# A minibinder against a DUF2946 family protein from Oxalobacteraceae

Target sequence: MDQIVLQAMQKWPNVPHCHGWLGLDARGAWRMRDETAQRQNLPGDKIMHIALVGFINRNYKADEQGCWYFQNGPQRVYVDLALTPYIAHTDPLQGYVLQTGEAMGAIEAVMLTEEGRLLLIAA

Starting binder: MKKRKRKVKNEDGEWLIVEETESERRARRREERIIRGAEEINGPLNEDQQVEALLLDLIYNLLRSLGYSKAEVAEILSPYPVKIPI

Modelled complex:
Amino acid sequence: MDQIVLQAMQKWPNVPHCHGWLGLDARGAWRMRDETAQRQNLPGDKIMHIALVGFINRNYKADEQGCWYFQNGPQRVYVDLALTPYIAHTDPLQGYVLQTGEAMGAIEAVMLTEEGRLLLIAA
Amino acid sequence: MKKRKRKVKNEDGEWLIVEETESERRARRREERIIRGAEEINGPLNEDQQVEALLLDLIYNLLRSLGYSKAEVAEILSPYPVKIPI
Repeated sequence: MDQIVLQAMQKWPNVPHCHGWLGLDARGAWRMRDETAQRQNLPGDKIMHIALVGFINRNYKADEQGCWYFQNGPQRVYVDLALTPYIAHTDPLQGYVLQTGEAMGAIEAVMLTEEGRLLLIAA
Repeated sequence: MKKRKRKVKNEDGEWLIVEETESERRARRREERIIRGAEEINGPLNEDQQVEALLLDLIYNLLRSLGYSKAEVAEILSPYPVKIPI
């Protein structure tokens, strides 16, 4: 994060946190949800800009309440999760890779939801 | 959902084949318009500045949806080094 951005964060600490505008869908795509998508509870448009996806993934964390967000300067952009905060994909070289680009740790448990989806517990 | 192939020229001048749906194409074109609008004000943007422009557009739309005027949004966004059209 640039020093100029950090200085702006100190000056403008009261920018409202963002809710409803960002989603992580069940396939691991980040989605931008405009007011119409929010009102209709639609998934929104996939974020196509690769560097923006990278920024989101690098700044993605949970708050003390267990709600997930990414830090955008002074603003937290909270995520509407379709499923879990991490979505794994198969990778021919690394086995399983998270939507963040990180390799998943060893699988410790596998669960099946009532809807028939697989949930993985990993290190 | 049907995917279409398109050719994309990379920074090295080489053509790549990528697939995207119509909704993905529209989303990509919207992102490109936001970046071009910021480039008209700031000059060419590097990747970090493009990310900032896209995020500032999100903040702009959030604040406008909450009832802030354009003048109020311009004041709130004024500390950021990348400028977007208001």

Every structure here, and every gain, loss or tie in binding, is a computational estimate rather than a measurement.

## The binder's first two helices and its loops

Round 1. The Arg28 to Tyr variant is predicted to bind less tightly than the baseline, the starting binder. Both side chains lie against target Met48 from helix 1, while target Asp45 trades binder Ala27 for Ser23 and Arg26. These contacts do not explain the drop.

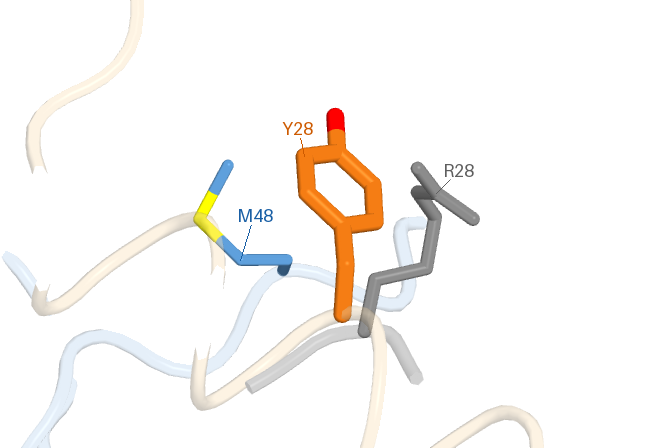
Arg28 to Tyr beside target Met48, with the old side chain gray, the new one orange and the target blue. Throughout, dashed lines are the polar contacts of just the one model drawn; the text goes by what most predictions agree on, which may be fewer bonds.

Round 2. The short version for Leu55 to Met: much worse predicted binding. From helix 2, leucine nestles among target Leu52, Phe55, Phe70 and Asn72. Methionine adds a backbone hydrogen bond to target Asn72 but loses Leu52 and Phe70, suggesting that a branched side chain fills this hydrophobic patch better.

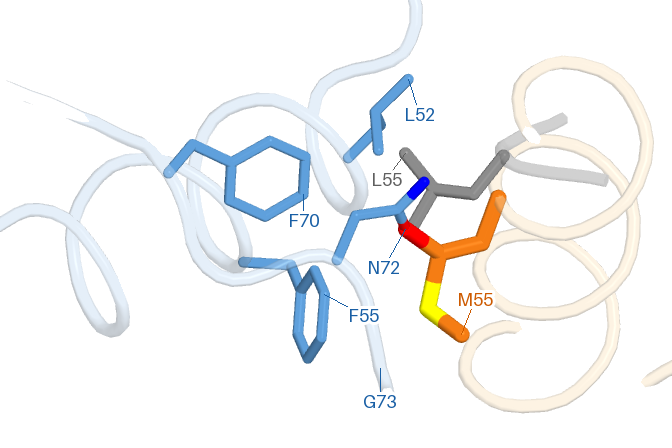
Leu55 to Met among target Leu52, Phe55, Phe70 and Asn72.

Round 3. Change: Pro79 to Ile. Computed verdict: neutral for binding. This loop position moves from target Ala8 and Trp12 to target Ile4, Val5 and Ala8, apparently an even exchange of nonpolar contacts. Proline stays.

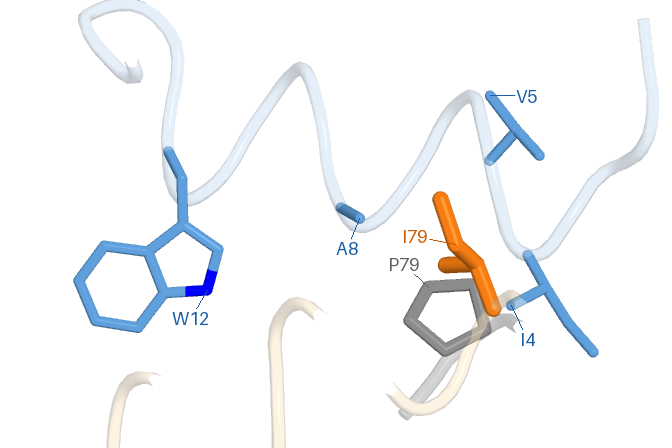
Pro79 to Ile near target Ile4, Val5, Ala8 and Trp12.

Round 4. The Asn61 to Val variant is modelled as binding far less tightly than the baseline. Either residue meets target Trp21 from helix 2, but binder Ser65 loses target Glu35, and binder Glu24 loses its salt bridge to target Lys46. Valine's poor helix propensity may contribute.

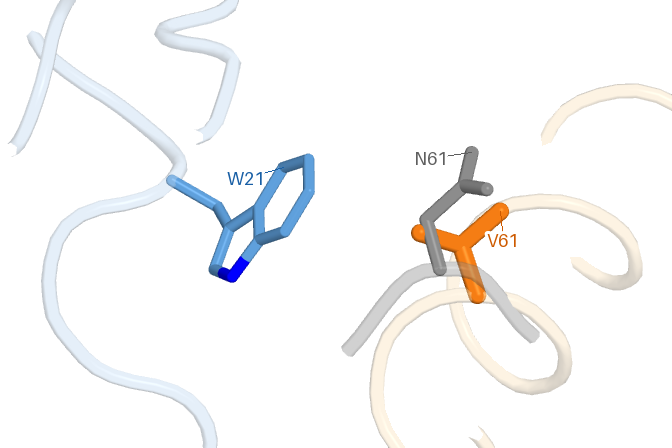
Asn61 to Val against target Trp21.

Round 5. For Arg28 to Ser, the prediction is worse binding. Serine hardly reaches target Met48, and binder Leu58 slips off target Met32. Since tyrosine also loses here, arginine's flexible reach or its charge may matter.

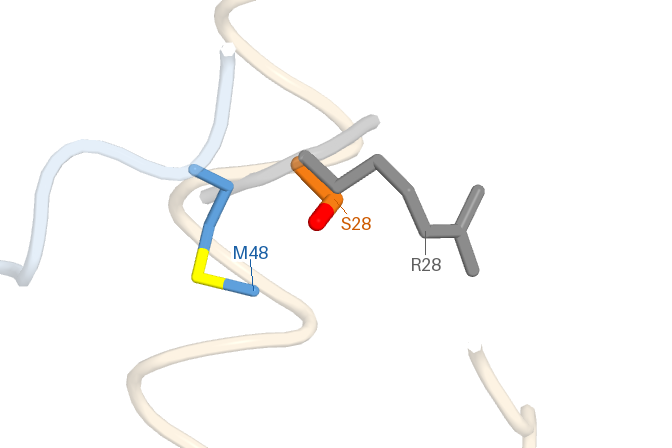
Arg28 to Ser beside target Met48.

Round 6. Change: Gly13 to Glu. Predicted verdict: stabilizing for binding. Neither loop residue holds a lasting contact with the target, so the interface offers no explanation. Glu13 joins the baseline.

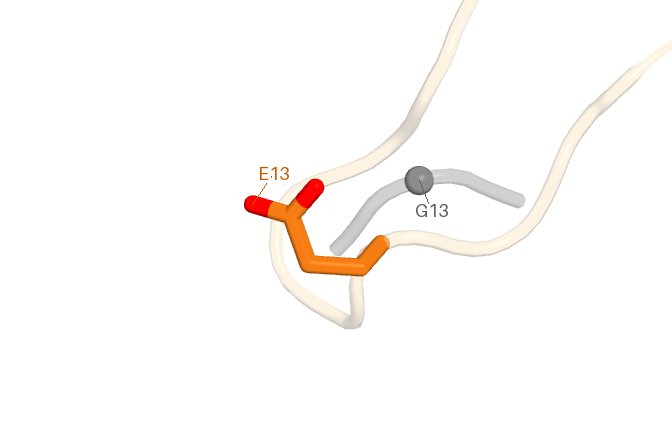
Gly13 to Glu, with no target residue near enough to draw.

## Across the binder's helices and tail

Round 7. The Ile76 to Met variant is expected to bind about as tightly as the baseline. In helix 3, isoleucine grazes target Val15 and methionine grazes target Asn14, so neither seems to add much. The swap is set aside.

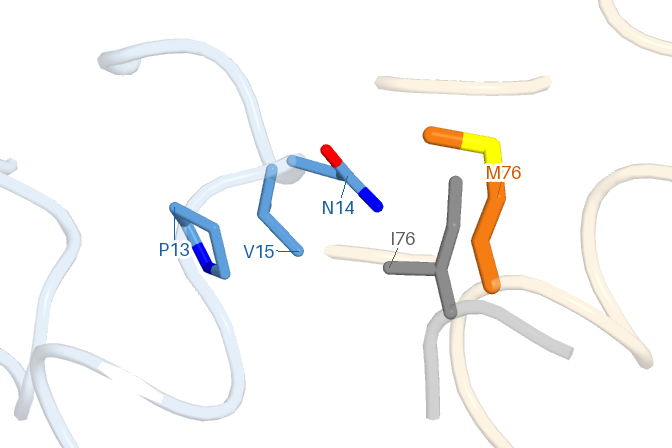
Ile76 to Met near target Pro13, Asn14 and Val15.

Round 8. The short version for Val51 to Arg, Leu54 to Ile, Leu55 to Phe and Glu75 to Met: far worse computed binding. In the baseline, the first three cover a patch around target Leu52 and Phe55, while Glu75 has no steady partner. The variant cannot be placed reliably. Added charge and bulk may disrupt that patch, but no swap is isolated.

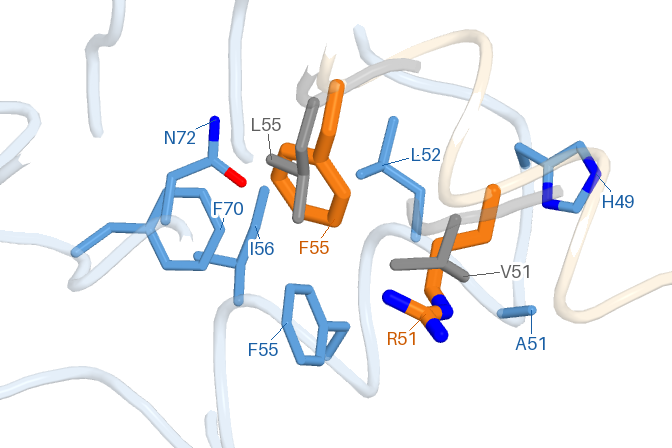
Leu55 to Phe and Val51 to Arg, with target Ala51, Leu52, Phe55 and Phe70.

Round 9. Change: Val82 to Leu. Modelled verdict: neutral. This tail position makes no persistent target contact either way, and valine stays.

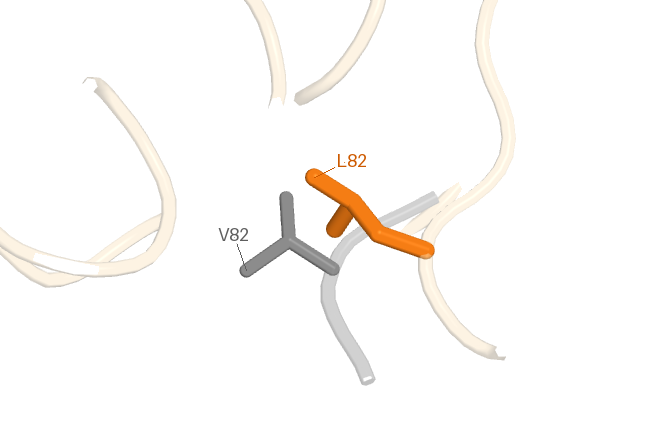
Val82 to Leu, with no target residue within drawing distance.

Round 10. The variant with Glu31 to Arg, Glu47 to Asp, Leu62 to Gln and Leu66 to Phe is predicted to bind far less tightly. In the baseline, Glu31 hydrogen-bonds to the target backbone at Met48 and His49, Glu47 meets target Ala51, Leu62 covers target Cys18 and Trp21, and Leu66 brushes target Pro16. The variant's placement is too uncertain to read new contacts or assign blame.

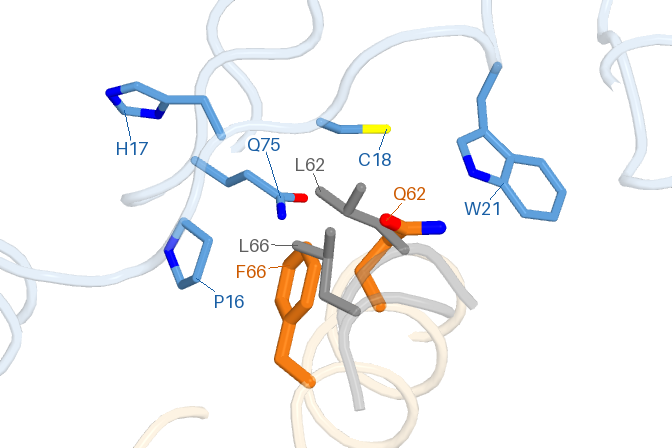
Leu62 to Gln and Leu66 to Phe, with target Pro16, Cys18 and Trp21.

## The binder's first strand and its helices

Round 11. In short, Lys7 to Ile, Lys9 to Glu, Leu62 to Tyr and Ile76 to Trp together give better predicted binding. The binder shifts, and strand 1, where neither lysine had a steady partner, engages the target. Ile7 sits among target Tyr86, Ile87, Ala88, Leu98 and Met104 and pairs backbones with target Leu120. Glu9 pairs likewise with target Leu118 and hydrogen-bonds to target Tyr96. Nearby, binder Arg4 gains a salt bridge to target Glu108.

Tyr62 keeps leucine's contacts with target Cys18 and Trp21, adds target Pro16 and His17, and hydrogen-bonds to the latter's backbone. Trp76 rests on target Trp12 and Val15, where isoleucine only skimmed Val15. Strand pairing and broader aromatic packing plausibly both help, though their shares cannot be separated. All four swaps enter the baseline.

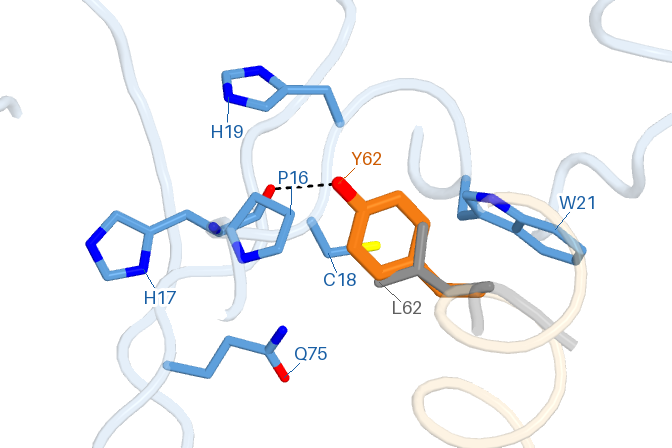
Leu62 to Tyr among target Pro16, His17, Cys18 and Trp21.

Round 12. Changes: Arg4 to Lys, Glu20 to Asp, Glu72 to Met and Glu75 to Asp. Computed verdict: neutral. In the loops, Lys4 gives up the bridge to target Glu108 and Asp20 leaves target Met48. In helix 3, Met72 still meets target Trp12, while Asp75 loses that contact but keeps a salt bridge to target Lys11. New polar links from binder Ser23 and Arg26 to target Asp45 may compensate. The baseline is unchanged.

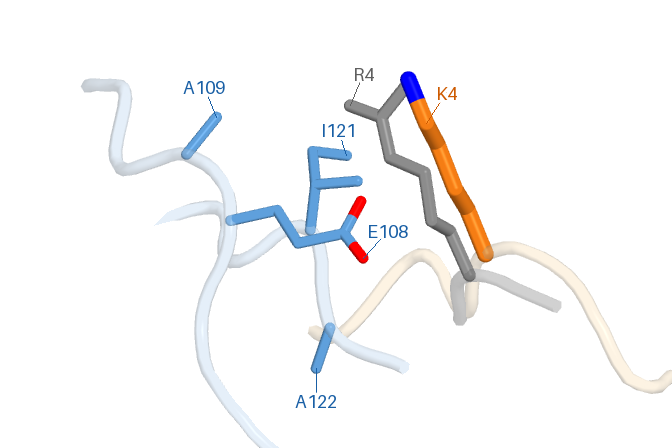
Arg4 to Lys near target Glu108, Ile121 and Ala122.

Round 13. The Glu31 to Leu variant is predicted to match the baseline in binding. Leucine's side chain cannot hydrogen-bond to the backbone of target Met48 and His49, and only brushes them. New contacts from binder Ser78, Pro79 and Tyr80 may offset that loss. Glu31 stays.

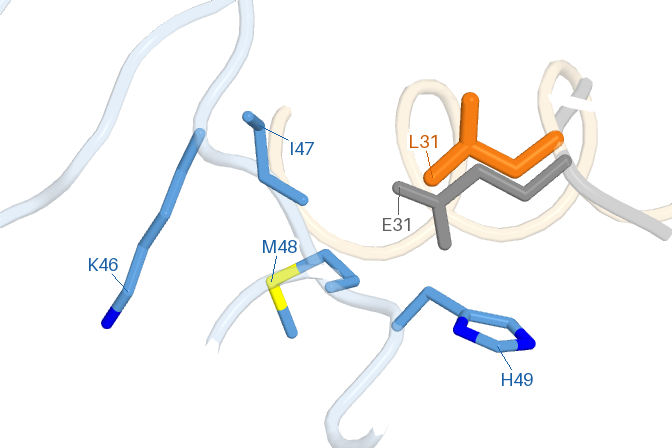
Glu31 to Leu beside target Ile47, Met48 and His49.

Round 14. The short version for Lys5 to Leu, Glu14 to Trp, Leu54 to Gln and Glu72 to Met: much worse modelled binding. The binder moves, and position 5 loses both its packing with target Tyr86 and Leu98 and its backbone pairing with target Ala122. Binder Arg4 and Ile7 also shed contacts. Gln54 keeps target Leu52 but loses His49, position 14 still has no steady partner, and Met72 remains on target Trp12. A loosened strand and a polar residue in helix 2's hydrophobic face could each contribute.

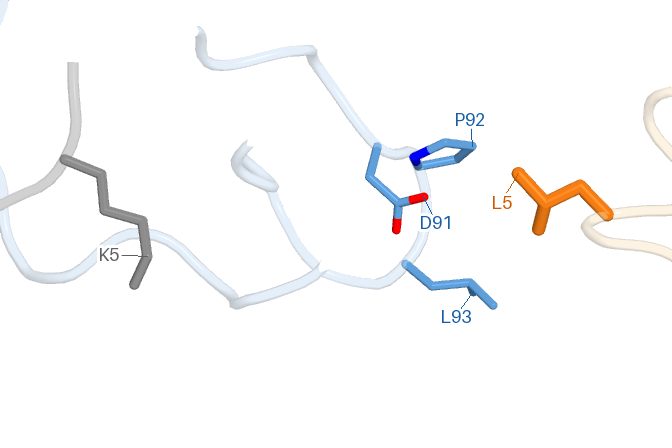
Lys5 to Leu, with the old binder laid onto the new pose, near target Asp91, Pro92 and Leu93.

Round 15. Changes: Glu9 to Asp, Asn10 to Gln, Leu54 to Ala and Glu75 to Asp. Predicted verdict: destabilizing for binding. Asp9 loses the hydrogen bonds to target Tyr96 and Leu118, and Gln10 those to target Ala88 and His89. Ala54 leaves target His49 and scarcely reaches Leu52, while Asp75 retains the bridge to target Lys11. Weaker backbone pairing and thinner helix packing are plausible causes, though neither is tested alone.

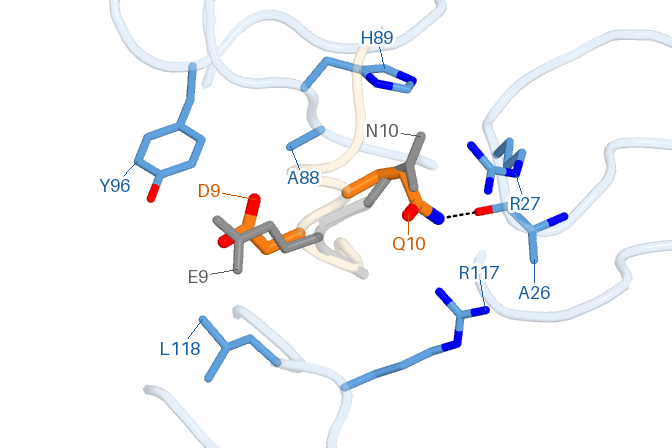
Glu9 to Asp and Asn10 to Gln, with target Ala88, His89, Tyr96 and Leu118.

## The binder's tail, first helix and strand

Round 16. The Pro79 to Gly variant is computed to bind about as tightly as the baseline. Proline now lies against target Ile4 and Ala8, whereas glycine only grazes Ile4. With isoleucine also neutral earlier, this packing seems dispensable. Proline is retained.

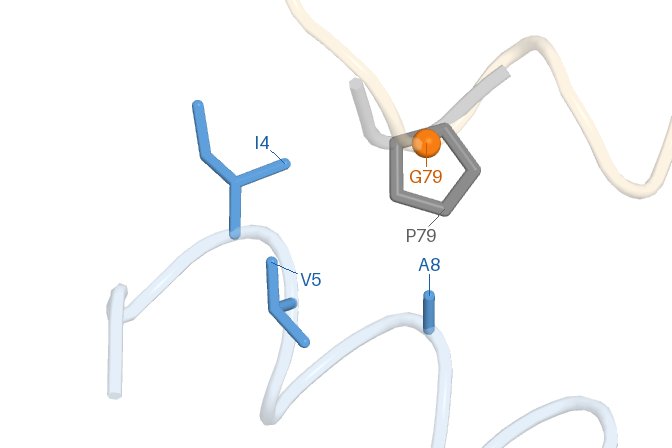
Pro79 to Gly near target Ile4, Val5 and Ala8.

Round 17. For Ala27 to Tyr, no change in binding is expected. The ring keeps alanine's contact with target Asp45 and reaches target Met32 and Ile47 as well. Extra contact alone is apparently not enough here, and alanine stays.

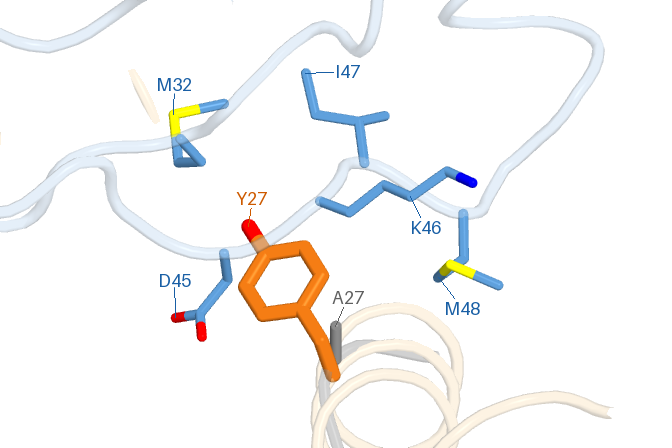
Ala27 to Tyr beside target Met32, Asp45 and Ile47.

Round 18. Change: Glu9 to Val. Computed verdict: stabilizing for binding. Valine gives up the hydrogen bond to target Tyr96 but keeps the packing there, preserves backbone pairing with target Leu118 and adds contact with target Leu120. Binder Lys5 and Arg6 gain hydrogen bonds to the backbones of target Ala123 and Tyr86, respectively. A nonpolar, beta-branched residue probably suits both the strand and its hydrophobic neighbours. Val9 is kept.

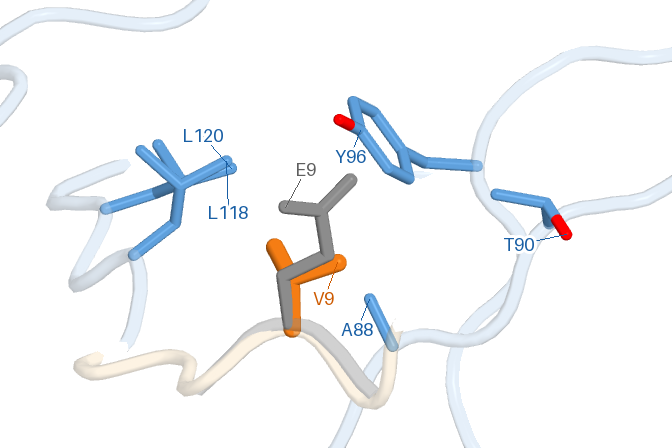
Glu9 to Val among target Tyr96, Leu118 and Leu120.

## The whole interface

The best design carries Ile7, Val9, Glu13, Tyr62 and Trp76. It is predicted to bind far better than the starting binder, with a confidently modelled interface.

Final binder: MKKRKRIVVNEDEEWLIVEETESERRARRREERIIRGAEEINGPLNEDQQVEALLLDLIYNYLRSLGYSKAEVAEWLSPYPVKIPI

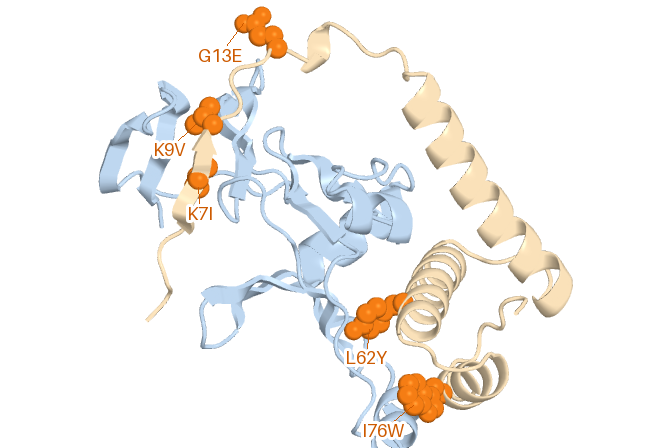
The final complex, with the target pale blue, the binder pale orange and the side chains that differ from the start as orange spheres.

The predictions favor a binder strand that pairs backbones with the target around Tyr86 to Ala88 and Leu118 to Ala122, with branched nonpolar residues at binder positions 7 and 9. They also favor aromatic Tyr62 near target Pro16 and Trp21, and Trp76 near target Trp12. Of these, only Val9 is isolated as a gain. Glu13 also helps, for reasons the contacts do not show.

On the binder's helices, the predictions favor keeping Val51, Leu54 and especially Leu55 against the patch around target Leu52 and Phe55, along with Asn61 and Arg28. Binder positions 27, 31, 79 and 82 tolerate the single swaps tried. The swaps to avoid are methionine at 55, valine at 61 and tyrosine or serine at 28, along with combinations that unpair the strand or put polar residues into the hydrophobic face of helix 2.